Student: What surface does this minibinder cover on its target, a DUF4126 domain-containing protein from Bacteroidota?

Target: MIGFNKNMLGGLIGALVLNVVHSAAKRFDPEAPAVDEVGEEAMKKTVSAAGFKPPKGNALVAATFGADVASNAMLYTLIGYGGDKHRVLRGALLGTVVGLATLTIPEQAGLNAEPIKKTERTKLMTVTWYVIGGVAAALAIKALRKKTSF

Starting binder: DREEEARIAFIKSFTLVFQALEKVEELDELLDDDGDDDDDGDEEADELIEEITELVEEAAEYQIEYNRLVA

Predicted complex (target, then binder):
Amino acid sequence: MIGFNKNMLGGLIGALVLNVVHSAAKRFDPEAPAVDEVGEEAMKKTVSAAGFKPPKGNALVAATFGADVASNAMLYTLIGYGGDKHRVLRGALLGTVVGLATLTIPEQAGLNAEPIKKTERTKLMTVTWYVIGGVAAALAIKALRKKTSF
Amino acid sequence: DREEEARIAFIKSFTLVFQALEKVEELDELLDDDGDDDDDGDEEADELIEEITELVEEAAEYQIEYNRLVA
């Protein structure tokens, strides 16, 4: 089994690429998905269901960002455990799966998905951003795993 | 003023992510070319990985700051 740290750093790079693309699109395109808004609702509901007062303001933003980055990095880390062949294809496929899950799971969980489903273009952007992140993660993992002692 | 701080944080986070990806490419090329000279290549590769890690950590900090400023 090849080292956990290589896959995790690559997965983190992919998650940060996803976040930068998401933020850039929100600055310039009113139809761009706002995955962070769905994540903030999920954070509030999860914390309330656990019996605690949900965070507000800057604390909510920070907790949601941390959870988004951590969860996406952990998911993208899985790209590294599938072996050496077709790693970029696996990254693109995982990104597609995670993007499609992001479009569907929030409504199943009782969350408002409007910020990521405004238009057909919004839905396409959502999946595309996750694919971009997955490809970036795969490329980073590929390079990092070339180092035999890491 | 607040919008200017947000723009600066965004640009810094974007730049740092791009720099991390460039360092990943440098690492990939270094390890492809390192056929016969492994000792020096390993040390140079370790330095690149450290740089990538620092860039990624700093980029995350600016992304958090950006999200706070535009919330």

Tutor: Its two helices lie across a largely hydrophobic, helical surface that includes target L16, V17, V20, F65 and L144, bordered by the positive R27, K146 and K147. All structures and outcomes here are computed, with no binding measurements behind them.

Student: Does making the binder swaps L27->I, V56->F and I64->H sacrifice binding strength?

Tutor: Yes, predicted strength falls sharply. Originally, binder L27 rests on target A143 and L144, V56 on target L12, I13 and L16, and I64 on target F65. The mutant cannot be placed reliably, so no single swap can be blamed.

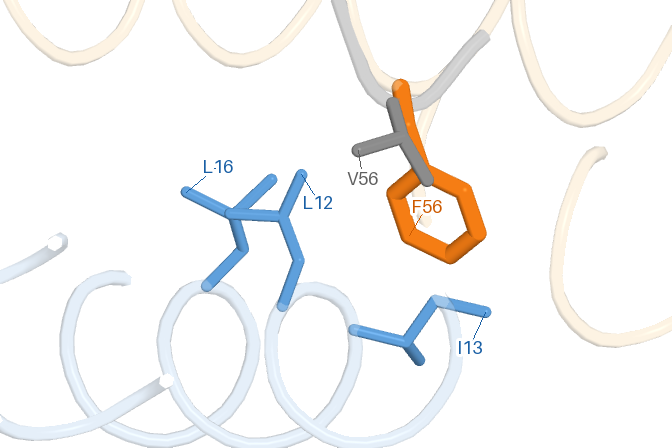
V56->F laid onto the earlier pose, with the old side chain gray, the new one orange, and target L12, I13 and L16 blue. Dashes in these pictures mark polar contacts in a single prediction; the text follows the consensus of the predictions, so the two can differ.

Student: Does L21->E give the target a stronger partner?

Tutor: No, a far weaker one is predicted. Leucine contacts target V17, whereas the glutamate mutant has no dependable pose. Burying a charge against this nonpolar patch is probably costly.

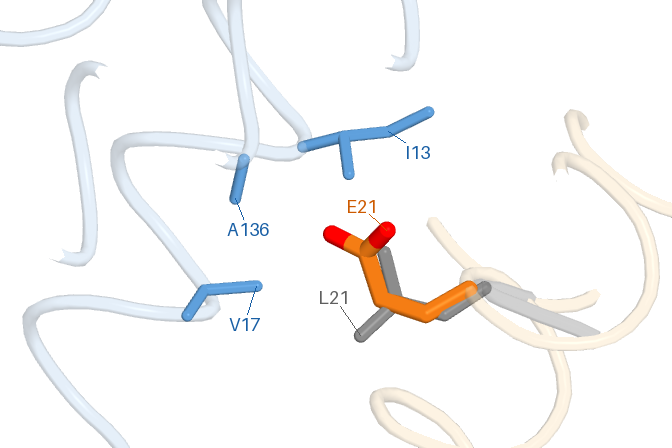
L21->E with target I13, V17 and A136.

Student: Briefly: L31->A and binding?

Tutor: It impairs predicted binding. Leucine lies along target K146 and K147, but alanine reaches only K146, and binder D46 and I49 also lose K147. A long side chain likely helps by supporting the lysines' hydrocarbon stems.

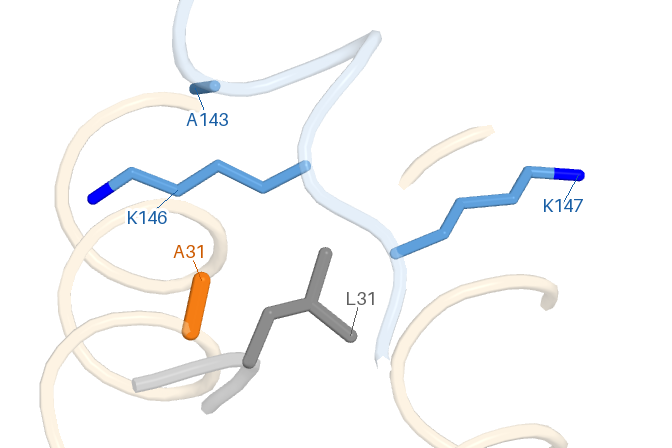
L31->A with target A143, K146 and K147.

Student: Is L27->I with D46->Y an upgrade?

Tutor: No, a large predicted downgrade. L27 touches target A143 and L144, and D46 forms a salt bridge with target K147; the new contacts are uncertain. Both mutants containing L27->I fare badly, which casts suspicion on isoleucine's branching near the backbone, but neither isolates it.

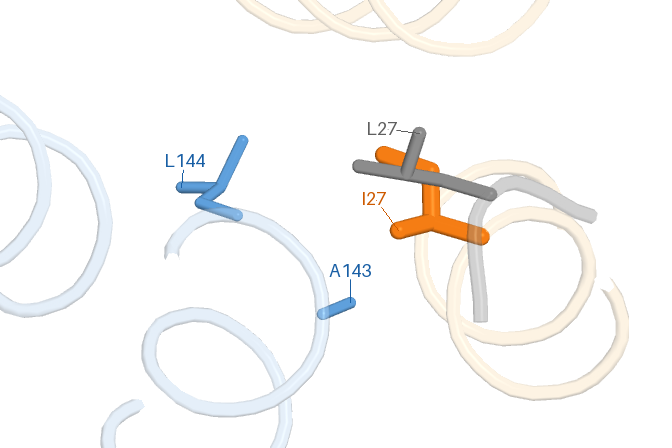
L27->I with target A143 and L144.

Student: Does the mutant with F14->W and D42->Y hold on more tightly?

Tutor: Seemingly not; its modelled grip loosens greatly. F14 sits against target V20, while D42 only grazes target K147 and S149. The larger rings may crowd the interface, but there is no trustworthy pose to show it.

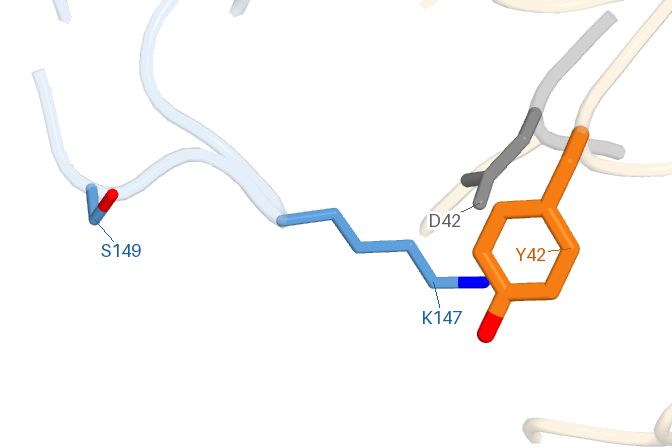
D42->Y with target K147 and S149.

Student: Are I49->E and V56->I bad news for binding?

Tutor: Yes, bad news in the prediction. I49 contacts target L144, K147 and F150; glutamate keeps only L144 and adds a salt bridge to target K6. I56 retains valine's partners, while binder Q63 loses target N19 and S23. Lost nonpolar packing at 49 is a plausible cause, though untested alone.

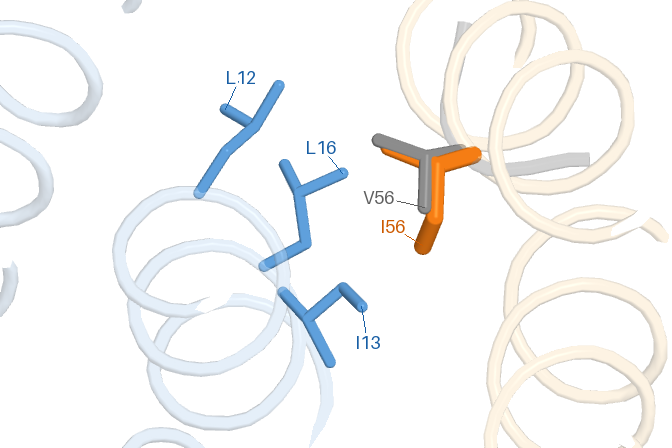
V56->I with target L12, I13 and L16.

Student: Does I52->M sacrifice binding strength?

Tutor: No, predicted strength improves, and this mutant replaces the start as the working design. Isoleucine scarcely reaches target L9 and I13, whereas methionine settles against target L144, perhaps through its longer, flexible chain. Binder V17 gains target L16, and binder Q63 trades target N19 and S23 for a hydrogen bond to L16's backbone.

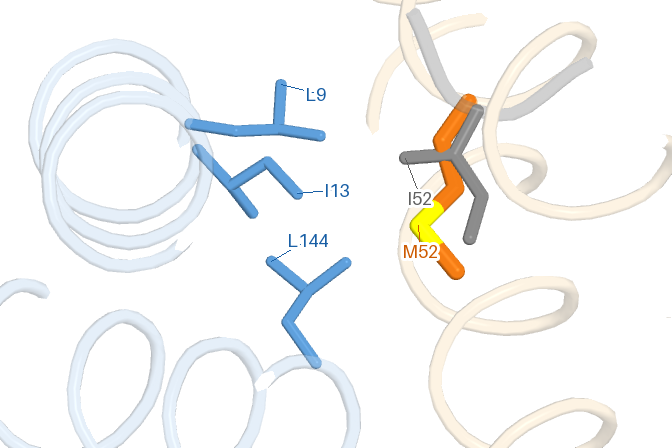
I52->M with target L9, I13 and L144.

Student: Do L21->F, T53->V and A60->T make a stronger partner than the working design?

Tutor: No, a much weaker one, as computed. Position 21 shifts from target V17 to I13, A136 and L139. V53 firms up a faint contact with target L9, but T60 only skims target L16, where alanine was seated. Poor fit at 21 or 60 could be responsible.

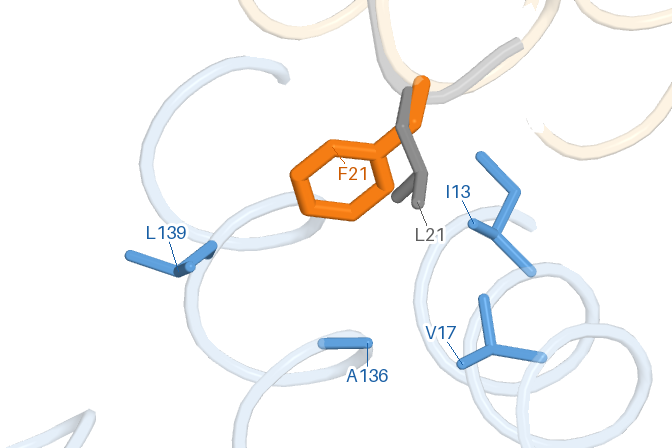
L21->F with target I13, V17, A136 and L139.

Student: Briefly: T53->E plus I64->L, and binding?

Tutor: They improve predicted binding, and both join the working design. T53 hardly meets target L9, while E53 lies against L9 and F4, presumably using its methylene groups. L64 keeps isoleucine's contact with target F65 and adds V61 and A62. Binder M52 also gains target L9. Either swap could supply the benefit.

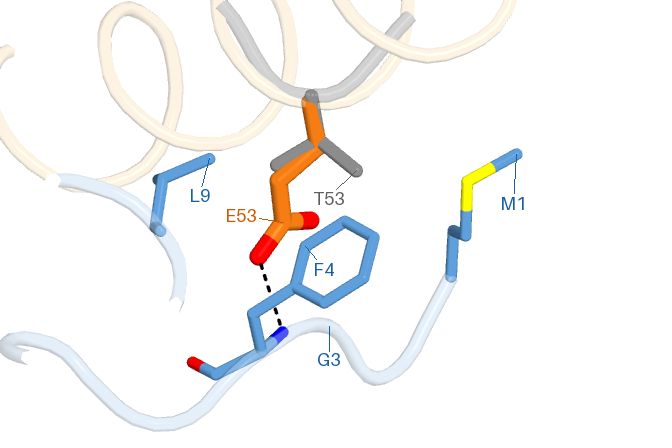
T53->E with target M1, G3, F4 and L9.

Student: Is L31->W with A60->F an upgrade?

Tutor: No, a predicted downgrade. Both keep their old partners, with W31 adding a hydrogen bond to target A143's backbone and F60 reaching target V69. However, binder D28, A45 and Q63 lose contacts with target A143, K147 and N19, respectively. The added bulk may displace neighbours.

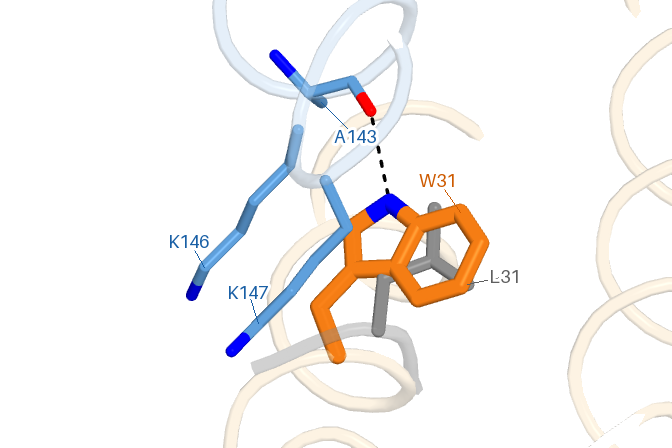
L31->W with target A143, K146 and K147.

Student: Does the Q63->L mutant hold the target more tightly?

Tutor: Seemingly not; its modelled grip stays similar, so Q63 remains. Glutamine hydrogen-bonds to target N19 and the backbone of L16, while leucine nestles against N19 and V20; both touch target F65. Packing may compensate for the lost bonds.

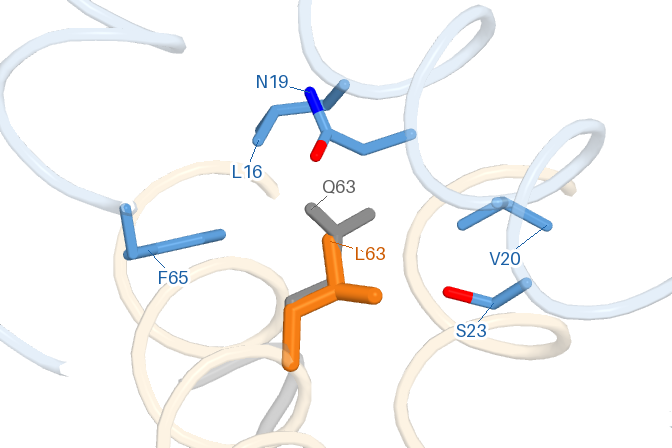
Q63->L with target L16, N19, V20 and F65.

Student: Is D28->Q bad news for binding?

Tutor: Yes, predicted binding is worse. Aspartate forms salt bridges with target K142 and K146 and contacts A143, whereas neutral glutamine merely brushes them. This lysine-rich edge appears to favor a negative charge here.

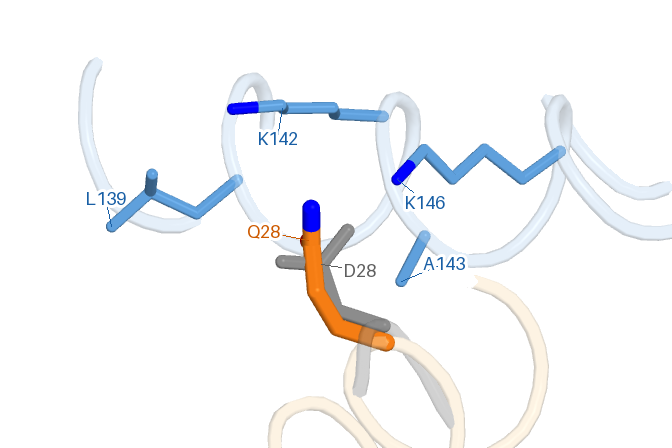
D28->Q with target K142, A143 and K146.

Student: Do F14->L, G41->V and N67->R sacrifice binding strength?

Tutor: No, computed strength improves, and all three enter the working design. L14 keeps phenylalanine's contact with target V20, and position 41 has no stable contact before or after. N67 sat at the fringe, but R67 hydrogen-bonds to target N19, leans on F65 and pairs with D68. Binder D36, in the loop, also engages target K147 and T148. Arginine's reach and charge offer a tempting explanation, but its share is not isolated.

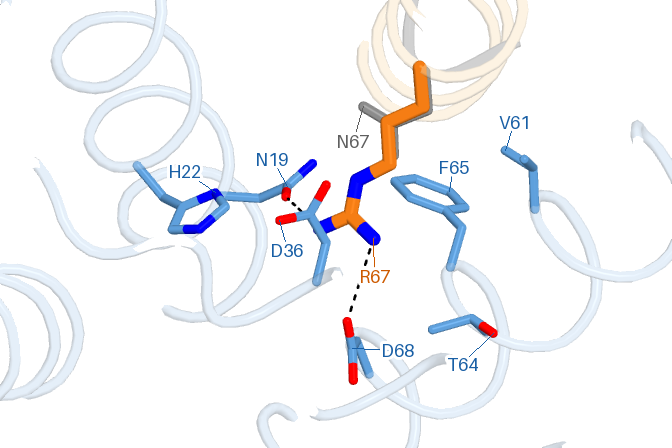
N67->R with target N19, F65 and D68.

Student: Do L64->F and R68->Y give the target a stronger partner?

Tutor: No, an equivalent one is predicted, and neither is kept. F64 covers target V61, A62 and F65 just as leucine does. Y68 loses arginine's contact with target V61 but adds a hydrogen bond to N58. The rings seem to offer little extra.

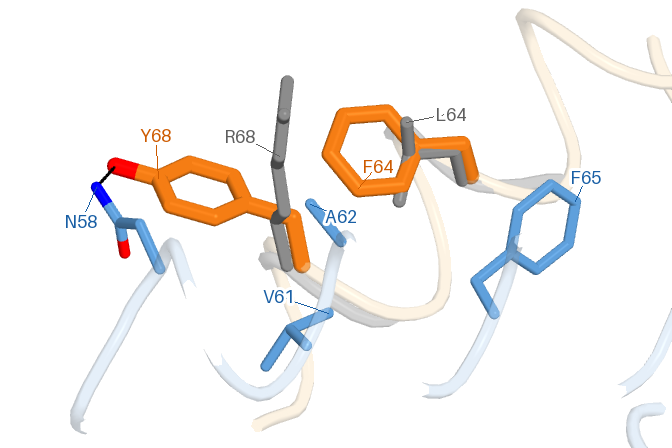
L64->F and R68->Y with target N58, V61, A62 and F65.

Student: Briefly: D36->P, V56->S, Y66->D and binding?

Tutor: No clear predicted effect, so the working design stands. P36 still touches target K147 but gives up the salt bridge and the hydrogen bonds to T148. S56 keeps target L12, losing I13 and L16. D66 retains tyrosine's partners, now hydrogen-bonding to target S23 and forming a salt bridge with R27. Gains and losses may cancel.

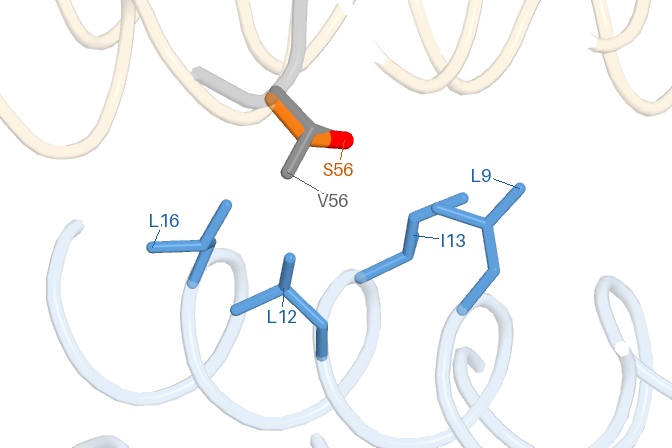
V56->S with target L9, L12, I13 and L16.

Student: Is the combination of D32->T, D42->Q and V56->S an upgrade?

Tutor: No, more of a predicted sidegrade, and it is not carried forward. T32 loses the salt bridge to target K146, but binder D33 forms one. Q42 replaces a salt bridge to target K147 with hydrogen bonds to K147 and S149, and S56 again retains only target L12. Nearby acids may cover for one another.

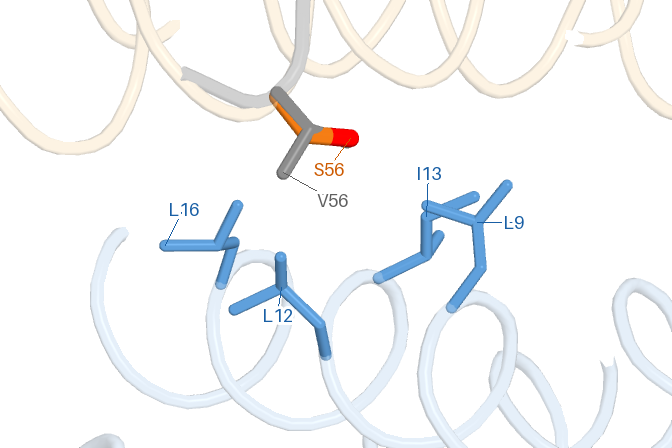
V56->S beside target L9, L12, I13 and L16.

Student: Does the mutant with D46->W and R68->N hold on more tightly?

Tutor: Seemingly not; its computed grip is similar, and neither swap stays. W46 exchanges a salt bridge with target K147 for contact with F150, and binder D36 also lets go of K147. N68 keeps target N58 but loses V61. Aromatic packing might offset the lost charge pairs.

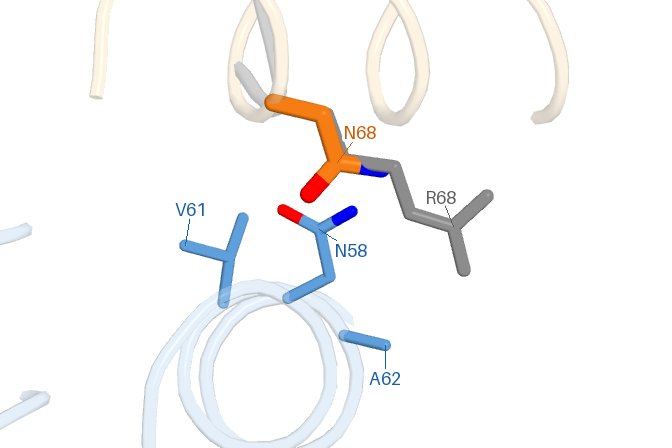
R68->N with target N58, V61 and A62.

Student: Are D28->Q, D46->P and Q63->K bad news for binding?

Tutor: Yes, very bad news in the prediction. They remove acids paired with target K146 and K147, and put a charge where Q63 meets target L16, N19 and F65. No reliable pose emerges. D28->Q was already harmful alone, and proline may disturb the second helix.

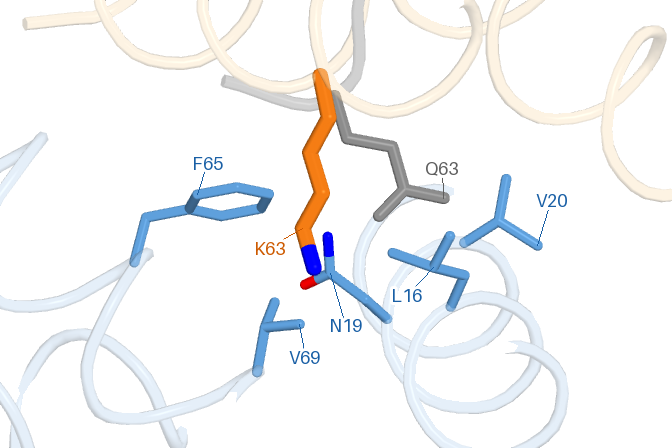
Q63->K laid onto the earlier pose, with target L16, N19, V20 and F65.

Student: Does R68->L sacrifice binding strength?

Tutor: No, predicted strength is preserved, and the working design keeps R68. Leucine touches target N58 and V61 as arginine does, although binder L64 loses V61. The charge at 68 appears dispensable.

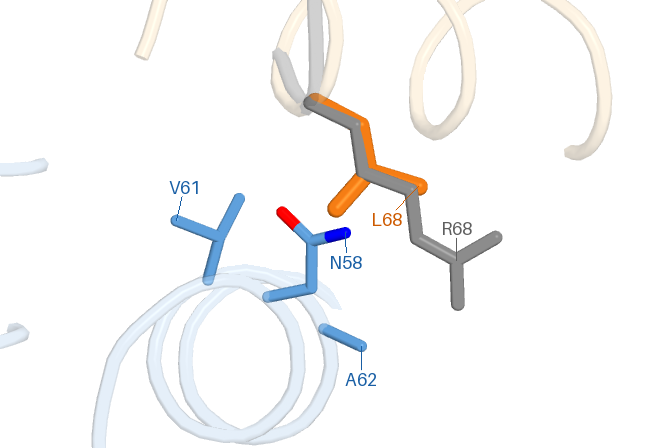
R68->L with target N58, V61 and A62.

Student: Which design comes out best overall?

Tutor: The one carrying F14->L, G41->V, I52->M, T53->E, I64->L and N67->R. It is predicted to be far better than the start, with a confidently modelled interface.

Final binder: DREEEARIAFIKSLTLVFQALEKVEELDELLDDDGDDDDDVDEEADELIEEMEELVEEAAEYQLEYRRLVA

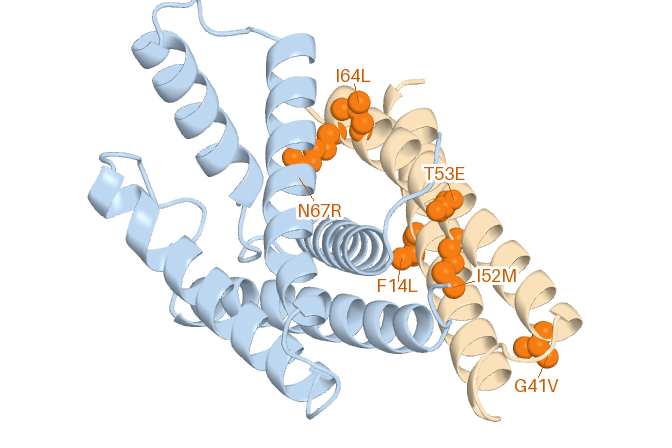
The final complex, with the target pale blue, the binder pale orange and side chains that differ from the start as orange spheres.

Student: What does this target want from a binder?

Tutor: The predictions favor a closely fitted nonpolar core. On the first helix, that means binder L21 against target V17, L27 against target A143 and L144, and L31 along target K146 and K147. On the second, it means binder I49 against target L144, a flexible M52 within reach of target L9 or L144, a small A60 beside target L16, and L64 on target V61, A62 and F65.

Around the core, they favor complementary charges, notably binder D28 near target K146 and binder R67 near target D68, along with a long side chain at 53 reaching target L9. The evidence is cleanest for binder positions 21, 28, 31 and 52, each changed alone; the other preferences are inferred from combined swaps.

Binder 63 accepts leucine, and 68 tolerates varied side chains. The predictions argue against charging 21, shortening 31 or neutralizing 28 and, less certainly, against an acid at 49, isoleucine at 27 or extra bulk at 14, 56 and 60.